The target was glutaredoxin from Eubacteriales: MKKVIMYGSPMCGDCVEAKKVLEAEQIRYGYVDVTAGMAHLKKFLNLRDNRPEFDAVKAEGKIGIPCFVVDDKDLYIMLPEDLDVLR

The starting nanobody, numbered sequentially rather than by an antibody scheme, was: EVQLVESGGGVVQPGGSLRLSCAASGSIYDINVMAWYRQAPGKQRELVALINSDGGTTSADSVKGRFTISRVNAKDTVYLQMNSLRPEDTALYYCYMERRRRFFQRIYWGQGTLVTVSS

Computed backbone of the complex, before any changes:
């Protein structure tokens, strides 16, 4: 069973839908609301500033949520089409 | 499995031009981002240019004014026009495409095409 941390916000429609998918698929995950306060935002910005997976998102001027970090290693922006990588 | 196929690499003298092409081997629906990356020997892979579905583009500072990215959505094809080539542009150039479908993402990478700029 993999450690999955989701970065998102209740104000983000894609994040709300992604949570529904994870719950329907019985995938365990931790949740960091990047809009809940400065500490959570800084934690997300550290990822966004340092991970190359955000290159396209940054170039488009987008936030990059929902974002999923698996086993403190692999990072996915939005849900990967193969959900088994999260199990 | 759909694959990205690059072409147009080669050897060119400084100041010359090349046009890279990349097409998907099958249909990829909902491609929102197409891009070119490059990797020179001993260096990390870096973004060269990116074009989104609306036609907005971003380029690395080192290639601005010299390289132009474009796309043909109906053919899942991206191009990189490289002008005024310099020896430091020598690298393996990779095609990148990203589909976003609802709240799901998938990334596709090409195998790379070699560009050598030398006398």
């Amino acid at each position: 069973m993999k450690k999955v941390i989701m970065y998102g916000s209740p104000m983000c429609g894609d994040c709300v839908e992604a949570k529904k998918v994870l719950e329907a698929e019985q995938i365990r995950y931790g949740y960091v609301d990047v809009t809940a306060g400065m500490a959570h935002l800084k934690k997300f910005l550290n990822l966004r500033d340092n991970r190359p997976e955000f290159d396209a998102v940054k170039a488009e001027g987008k936030i990059g949520i929902p974002c999923f970090v698996v086993d403190d290693k692999d990072l996915y922006i939005m849900l990967p089409e193969d959900l088994d990588v999260l199990r | 499995e759909v694959q990205l196929v690059e072409s147009g690499g080669g050897v060119v003298q400084p100041g010359g031009s090349l046009r890279l092409s990349c097409a998907a081997s099958g249909s990829i629906y909902d491609i929102n981002v197409m891009a070119w990356y490059r990797q020179a020997p001993g260096k990390q892979r870096e973004l060269v240019a990116l074009i989104n579905s609306d036609g907005g583009t971003t380029s690395a500072d080192s290639v601005k004014g010299r390289f132009t990215i474009s796309r043909v959505n109906a053919k899942d094809t991206v191009y990189l026009q490289m002008n005024s080539l310099r020896p430091e542009d020598t690298a393996l150039y990779y095609c990148y495409m990203e589909r976003r479908r609802r709240f799901f993402q998938r990334i596709y990478w090409g195998q790379g095409t070699l560009v050598t700029v030398s006398s």

All structures and binding outcomes described here were computed, and none was measured.

The first variant, R99Q, replaced a CDR3 arginine that lay against the target's E81 and formed a salt bridge with it. It came out behind in the prediction relative to the starting design, the initial reference. Q99 made no lasting target contact, and the binder's Q105 and R106 also lost contacts with E81. The charge pair probably helped hold this stretch of loop in place.

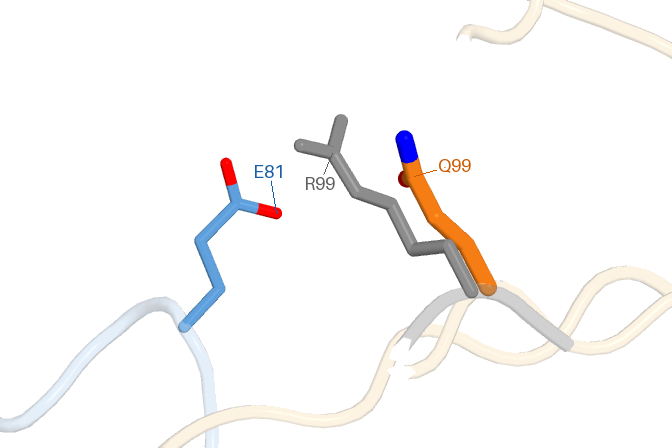
R99Q beside target E81, with the old side chain in gray, the new one in orange and the target in blue. In every panel, a dashed line is a polar contact in that particular model; the discussion ignores those that don't recur across predictions.

R106Q altered a second CDR3 arginine resting on target E81. Predicted affinity fell. The glutamine still reached E81, but the backbone hydrogen bond between that residue and the binder's Q105 was lost. Contact alone seemed insufficient here, and a positive charge near the carboxylate may have mattered.

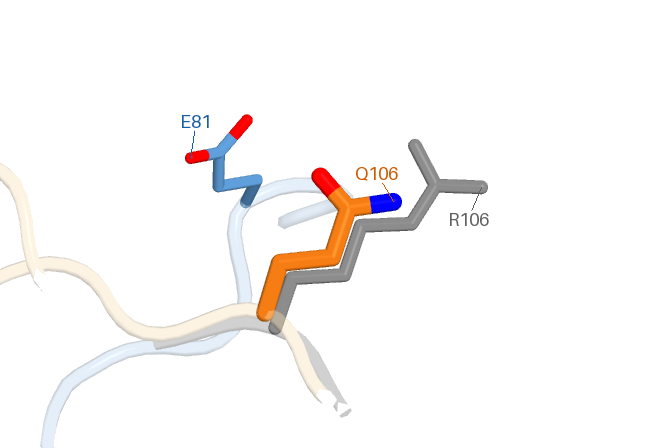
R106Q shown with target E81.

F104R put a charged side chain in place of a CDR3 ring that lay against target L79 and E81. The substitution was predicted to be tolerated, and the reference stayed the same. R104 kept both contacts, reached target L83 and hydrogen-bonded to the E81 backbone. Its neighbour F103, however, lost contact with target V21 and its backbone bond to L79, so gains and losses may have cancelled.

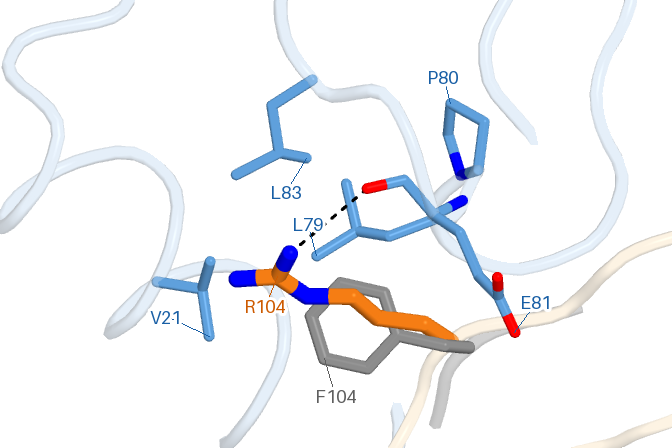
F104R among target V21, L79, P80, E81 and L83.

In CDR2, L50Y enlarged a leucine seated against A56 and A59 on a target helix. The result was a large predicted loss, and the complex could not be modelled with confidence. Alanines let a partner approach a helix closely, which plausibly left too little room for a tyrosine ring.

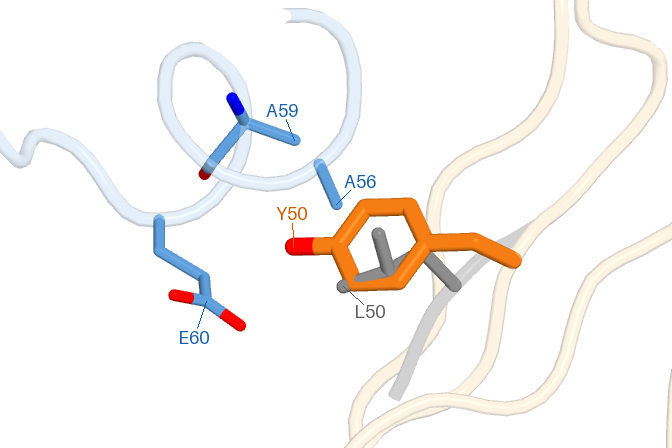
L50Y beside target A56, A59 and E60.

Q105H changed a CDR3 residue whose backbone hydrogen-bonded to the backbones of target L79 and E81. It was predicted to diminish binding, and no reliable arrangement of the two proteins emerged. Histidine has the same backbone groups as glutamine, so its stiffer, bulkier side chain may have hindered the close approach that such pairing needs.

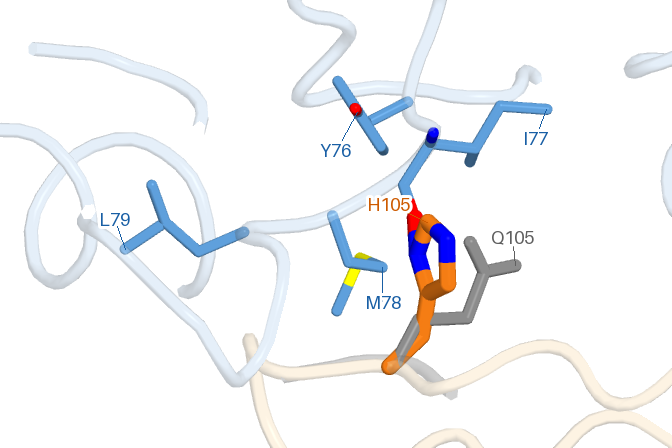
Q105H alongside target Y76, I77, M78 and L79.

R99H returned to the arginine that formed the salt bridge with target E81. This variant came out behind in the prediction. H99 only grazed E81, and the binder's Q105 again lost its backbone bond to that residue, although F104 gained contact with target P80. Shorter than arginine and mostly uncharged at neutral pH, histidine was probably a poor partner for the glutamate.

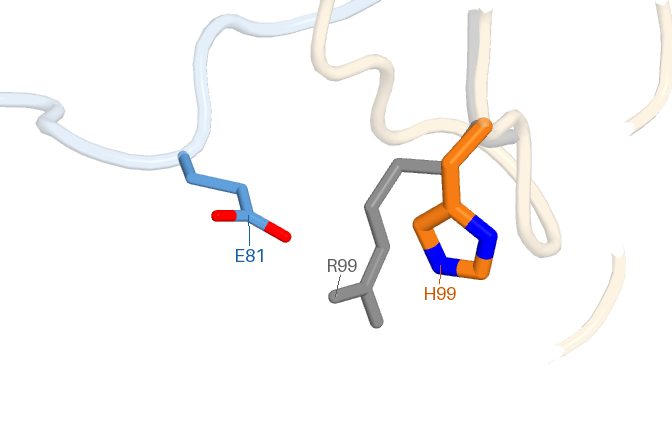
R99H shown with target E81.

L50Y/N52H combined two CDR2 substitutions, at the leucine touching target A56 and A59 and at an asparagine that brushed target E60. Predicted affinity fell sharply, and the binding geometry became uncertain. L50Y had done the same alone, so the tyrosine was a sufficient explanation. H52 did not rescue it, but its own effect could not be judged.

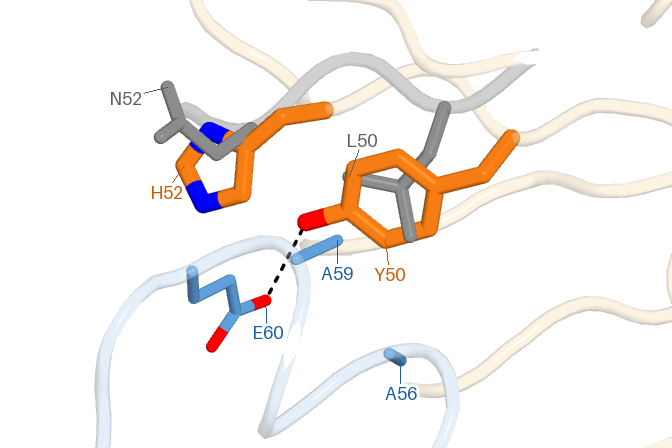
L50Y/N52H near target A56, A59 and E60.

R102G/R106K replaced two CDR3 arginines, the first in marginal contact with target D14 and M78 and the second resting on target E81. The pair gave a predicted gain and became the reference. G102 lightly touched M78, K106 kept the E81 contact, and the binder's E98 now sat near the like-charged target E60. Glycine may have relaxed the loop while lysine preserved the charge that R106Q had removed, but neither substitution was tested alone.

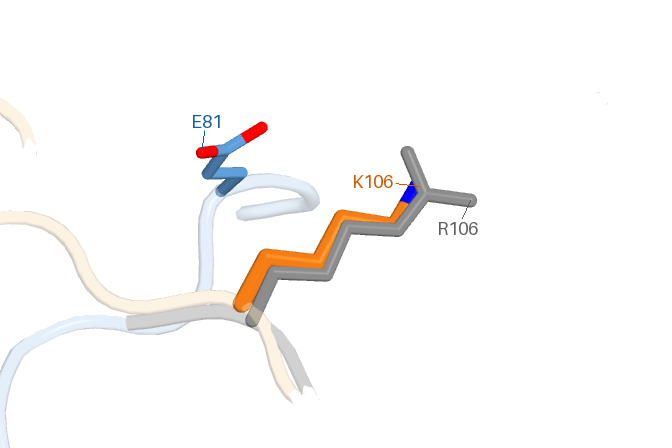
The R106K substitution beside target E81.

Y96G removed a ring at the base of CDR3 that made only glancing contact with target A56. It was predicted to be damaging. G96 had no persistent target contact, and the binder's framework residue Y37 no longer rested on target D55. The tyrosine may have supported neighbouring side chains, or glycine may have loosened the base of the loop.

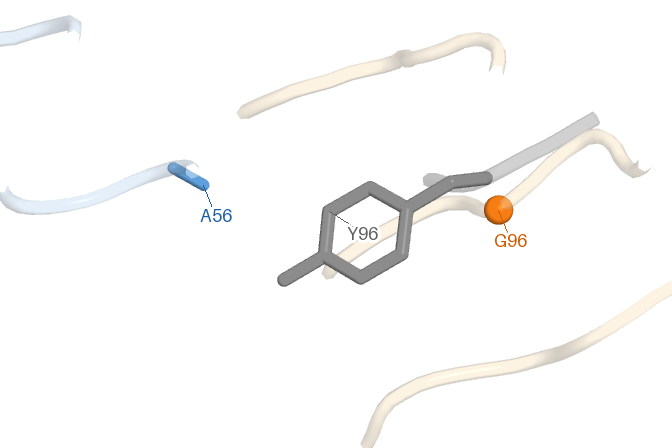
Y96G shown with target A56.

N52Y/R100F introduced two aromatic rings. N52 had skimmed target E60, while R100 in CDR3 had lain against target M78, close to the positive charge of target K62. The variant came out far behind in the prediction and had no dependable bound structure. Any relief of charge repulsion was apparently outweighed, perhaps by the bulk of the rings, though the loss could not be assigned to either one.

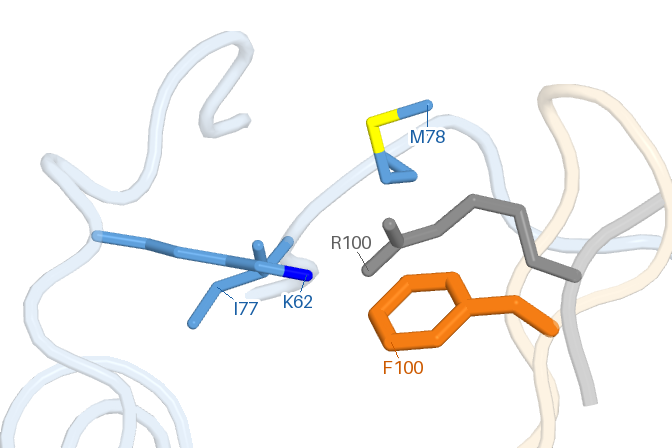
The R100F substitution near target K62, I77 and M78.

R99K exchanged one positive side chain for another in the salt bridge with target E81. It brought a large predicted loss. The lysine still formed the bridge, so the contacts did not explain the result. With glutamine and histidine also disfavoured, the position appeared to need something particular to arginine, possibly its reach or its flat guanidinium group, which can donate several hydrogen bonds.

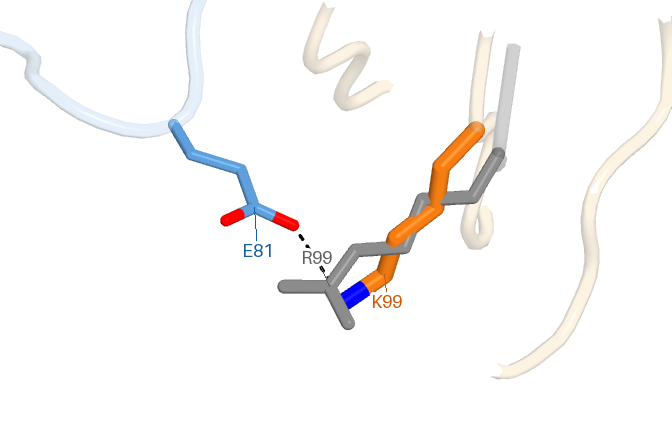
R99K shown with target E81.

T58E/Y96P changed a CDR2 threonine in contact with target A59, together with the tyrosine that grazed target A56. The combination was predicted to be severely damaging, and the nanobody could not be placed confidently. Proline may have distorted the strand leading into CDR3, and glutamate may have been repelled by a helix bearing the target's D55 and E60. The two effects could not be separated.

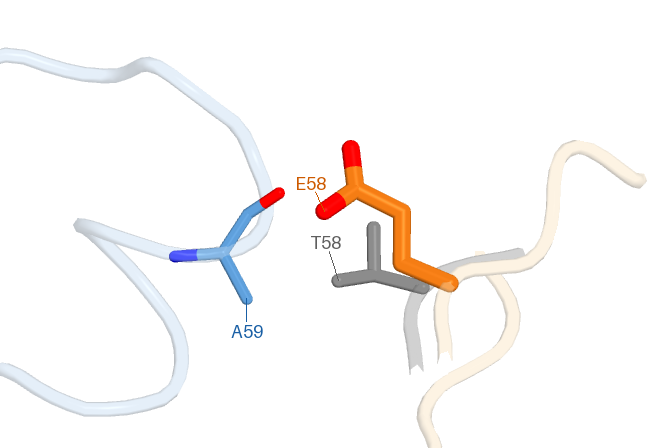
T58E beside target A59, with the variant laid onto the earlier design's pose.

S53K lengthened a CDR2 residue that had no regular contact with the target. It was predicted to boost binding and was carried forward into the new reference. K53 made no regular contact either, but the binder's Q105 gained a hydrogen bond to the backbone of target I77, while Y37 lost its contact with target D55. Longer-range attraction to an acidic surface was one possible cause, although the contacts offered no direct explanation.

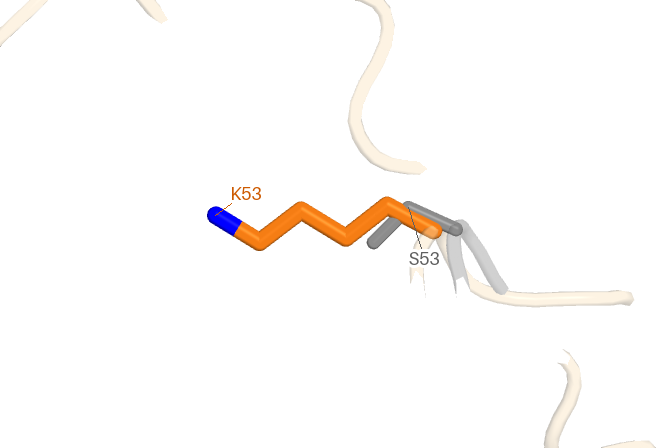
S53K, with no target residue close enough to be drawn.

F103V shortened a CDR3 residue that touched target E17 and paired through its backbone with target L79. Predicted affinity rose, and this variant became the reference. V103 retained both interactions and added contacts with target D14 and M78. The compact, branched side chain probably fitted better between the target's helix and loop, and valine's preference for an extended backbone may have suited the pairing.

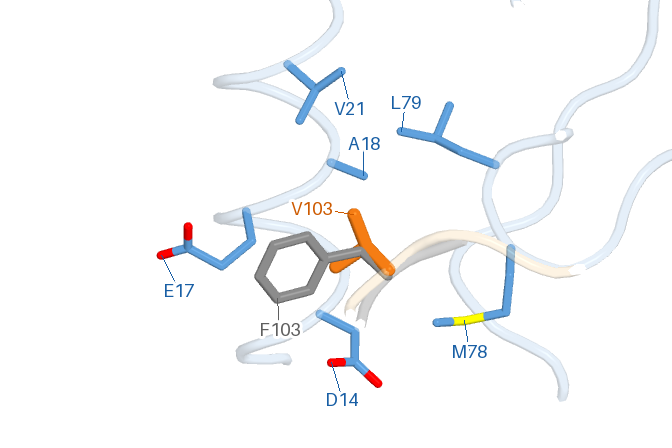
F103V among target D14, E17, A18, V21, M78 and L79.

F104Y added a hydroxyl to the ring that by then contacted target V21, L79, E81 and L83. Predicted binding was essentially unchanged, and the reference kept phenylalanine. Y104 lost V21 but held the other contacts. Together with the earlier arginine variant, this suggested a partly exposed site that accepted large side chains with polar tips.

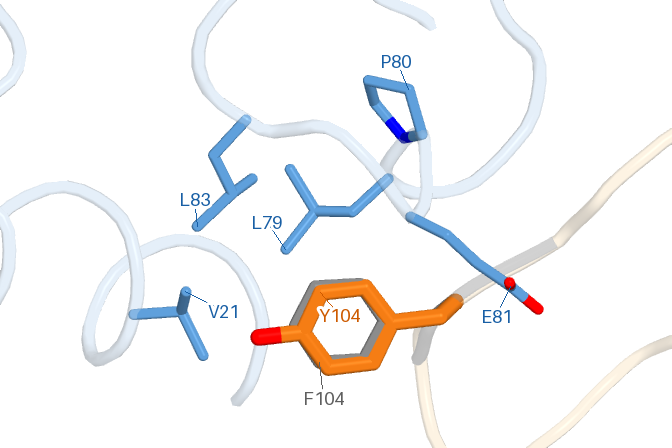
F104Y among target V21, L79, P80, E81 and L83.

N52D placed a negative charge on the CDR2 residue that brushed target E60. It came out level in the prediction and was not adopted. D52 made no sustained target contact. The asparagine's light touch probably contributed little, and the aspartate may have stayed far enough from E60 to avoid much repulsion.

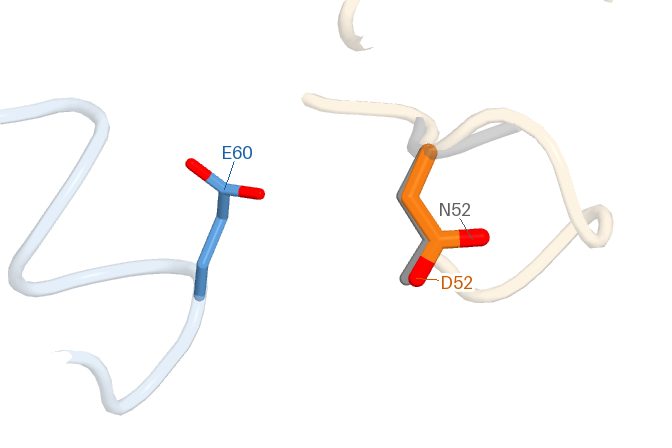
N52D shown with target E60.

R101P put proline in place of a CDR3 arginine at the fringe of target E81. The outcome was a predicted loss. P101 remained in faint contact with E81 and the binder's N32 gained a hydrogen bond to target E60, but Q105 lost its bond to the backbone of target I77. Proline's restricted backbone may have shifted the loop, and removing a positive charge may have added to the cost.

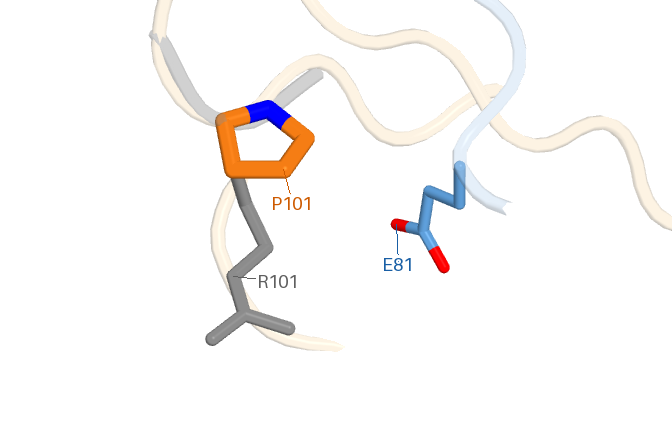
R101P shown with target E81.

The best design overall carried S53K/R102G/F103V/R106K and came out far ahead of the starting nanobody in the prediction, with a confidently modelled interface. Its sequence was: EVQLVESGGGVVQPGGSLRLSCAASGSIYDINVMAWYRQAPGKQRELVALINKDGGTTSADSVKGRFTISRVNAKDTVYLQMNSLRPEDTALYYCYMERRRGVFQKIYWGQGTLVTVSS

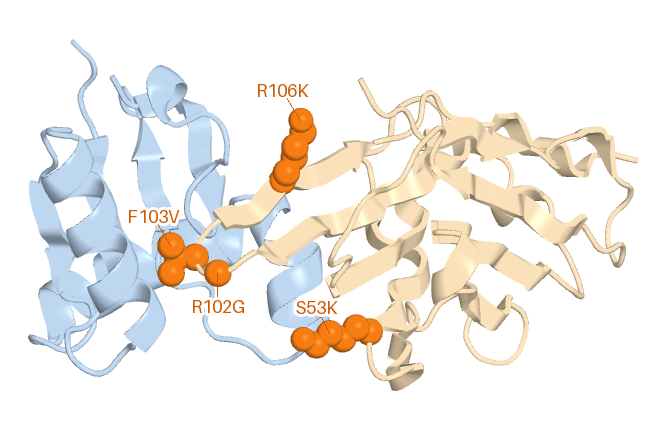
The whole final complex, with the target in pale blue, the binder in pale orange and the side chains that differ from the start as orange spheres.

Taken together, the predictions favoured a binder that laid CDR3 along the target's I77 to E81 segment, with binder positions 103 and 105 hydrogen-bonded to the L79 backbone. Valine was preferred to phenylalanine at 103, and glutamine to histidine at 105. Position 104 covered target L79, E81 and L83 and accepted phenylalanine, tyrosine or arginine. Around target E81, the predictions called for arginine specifically at binder position 99 and a positive side chain at 106. Lysine at 53 was advantageous in the prediction without direct contact, whereas glycine at 102 was supported only in combination with lysine at 106.

A second patch covered the target helix from D55 to E60, using the binder's L50, T58 and Y96 along with framework residues Y37 and L47. Here the predictions favoured keeping the moderately sized leucine at 50 and the aromatic ring at 96, with either asparagine or aspartate at 52. They argued against tyrosine at 50, glycine at 96, proline at 101 and loss of positive charge beside target E81. N52Y/R100F and T58E/Y96P were strongly disfavoured as pairs, which left R100 against target M78 and T58 against target A59 as the better-supported choices.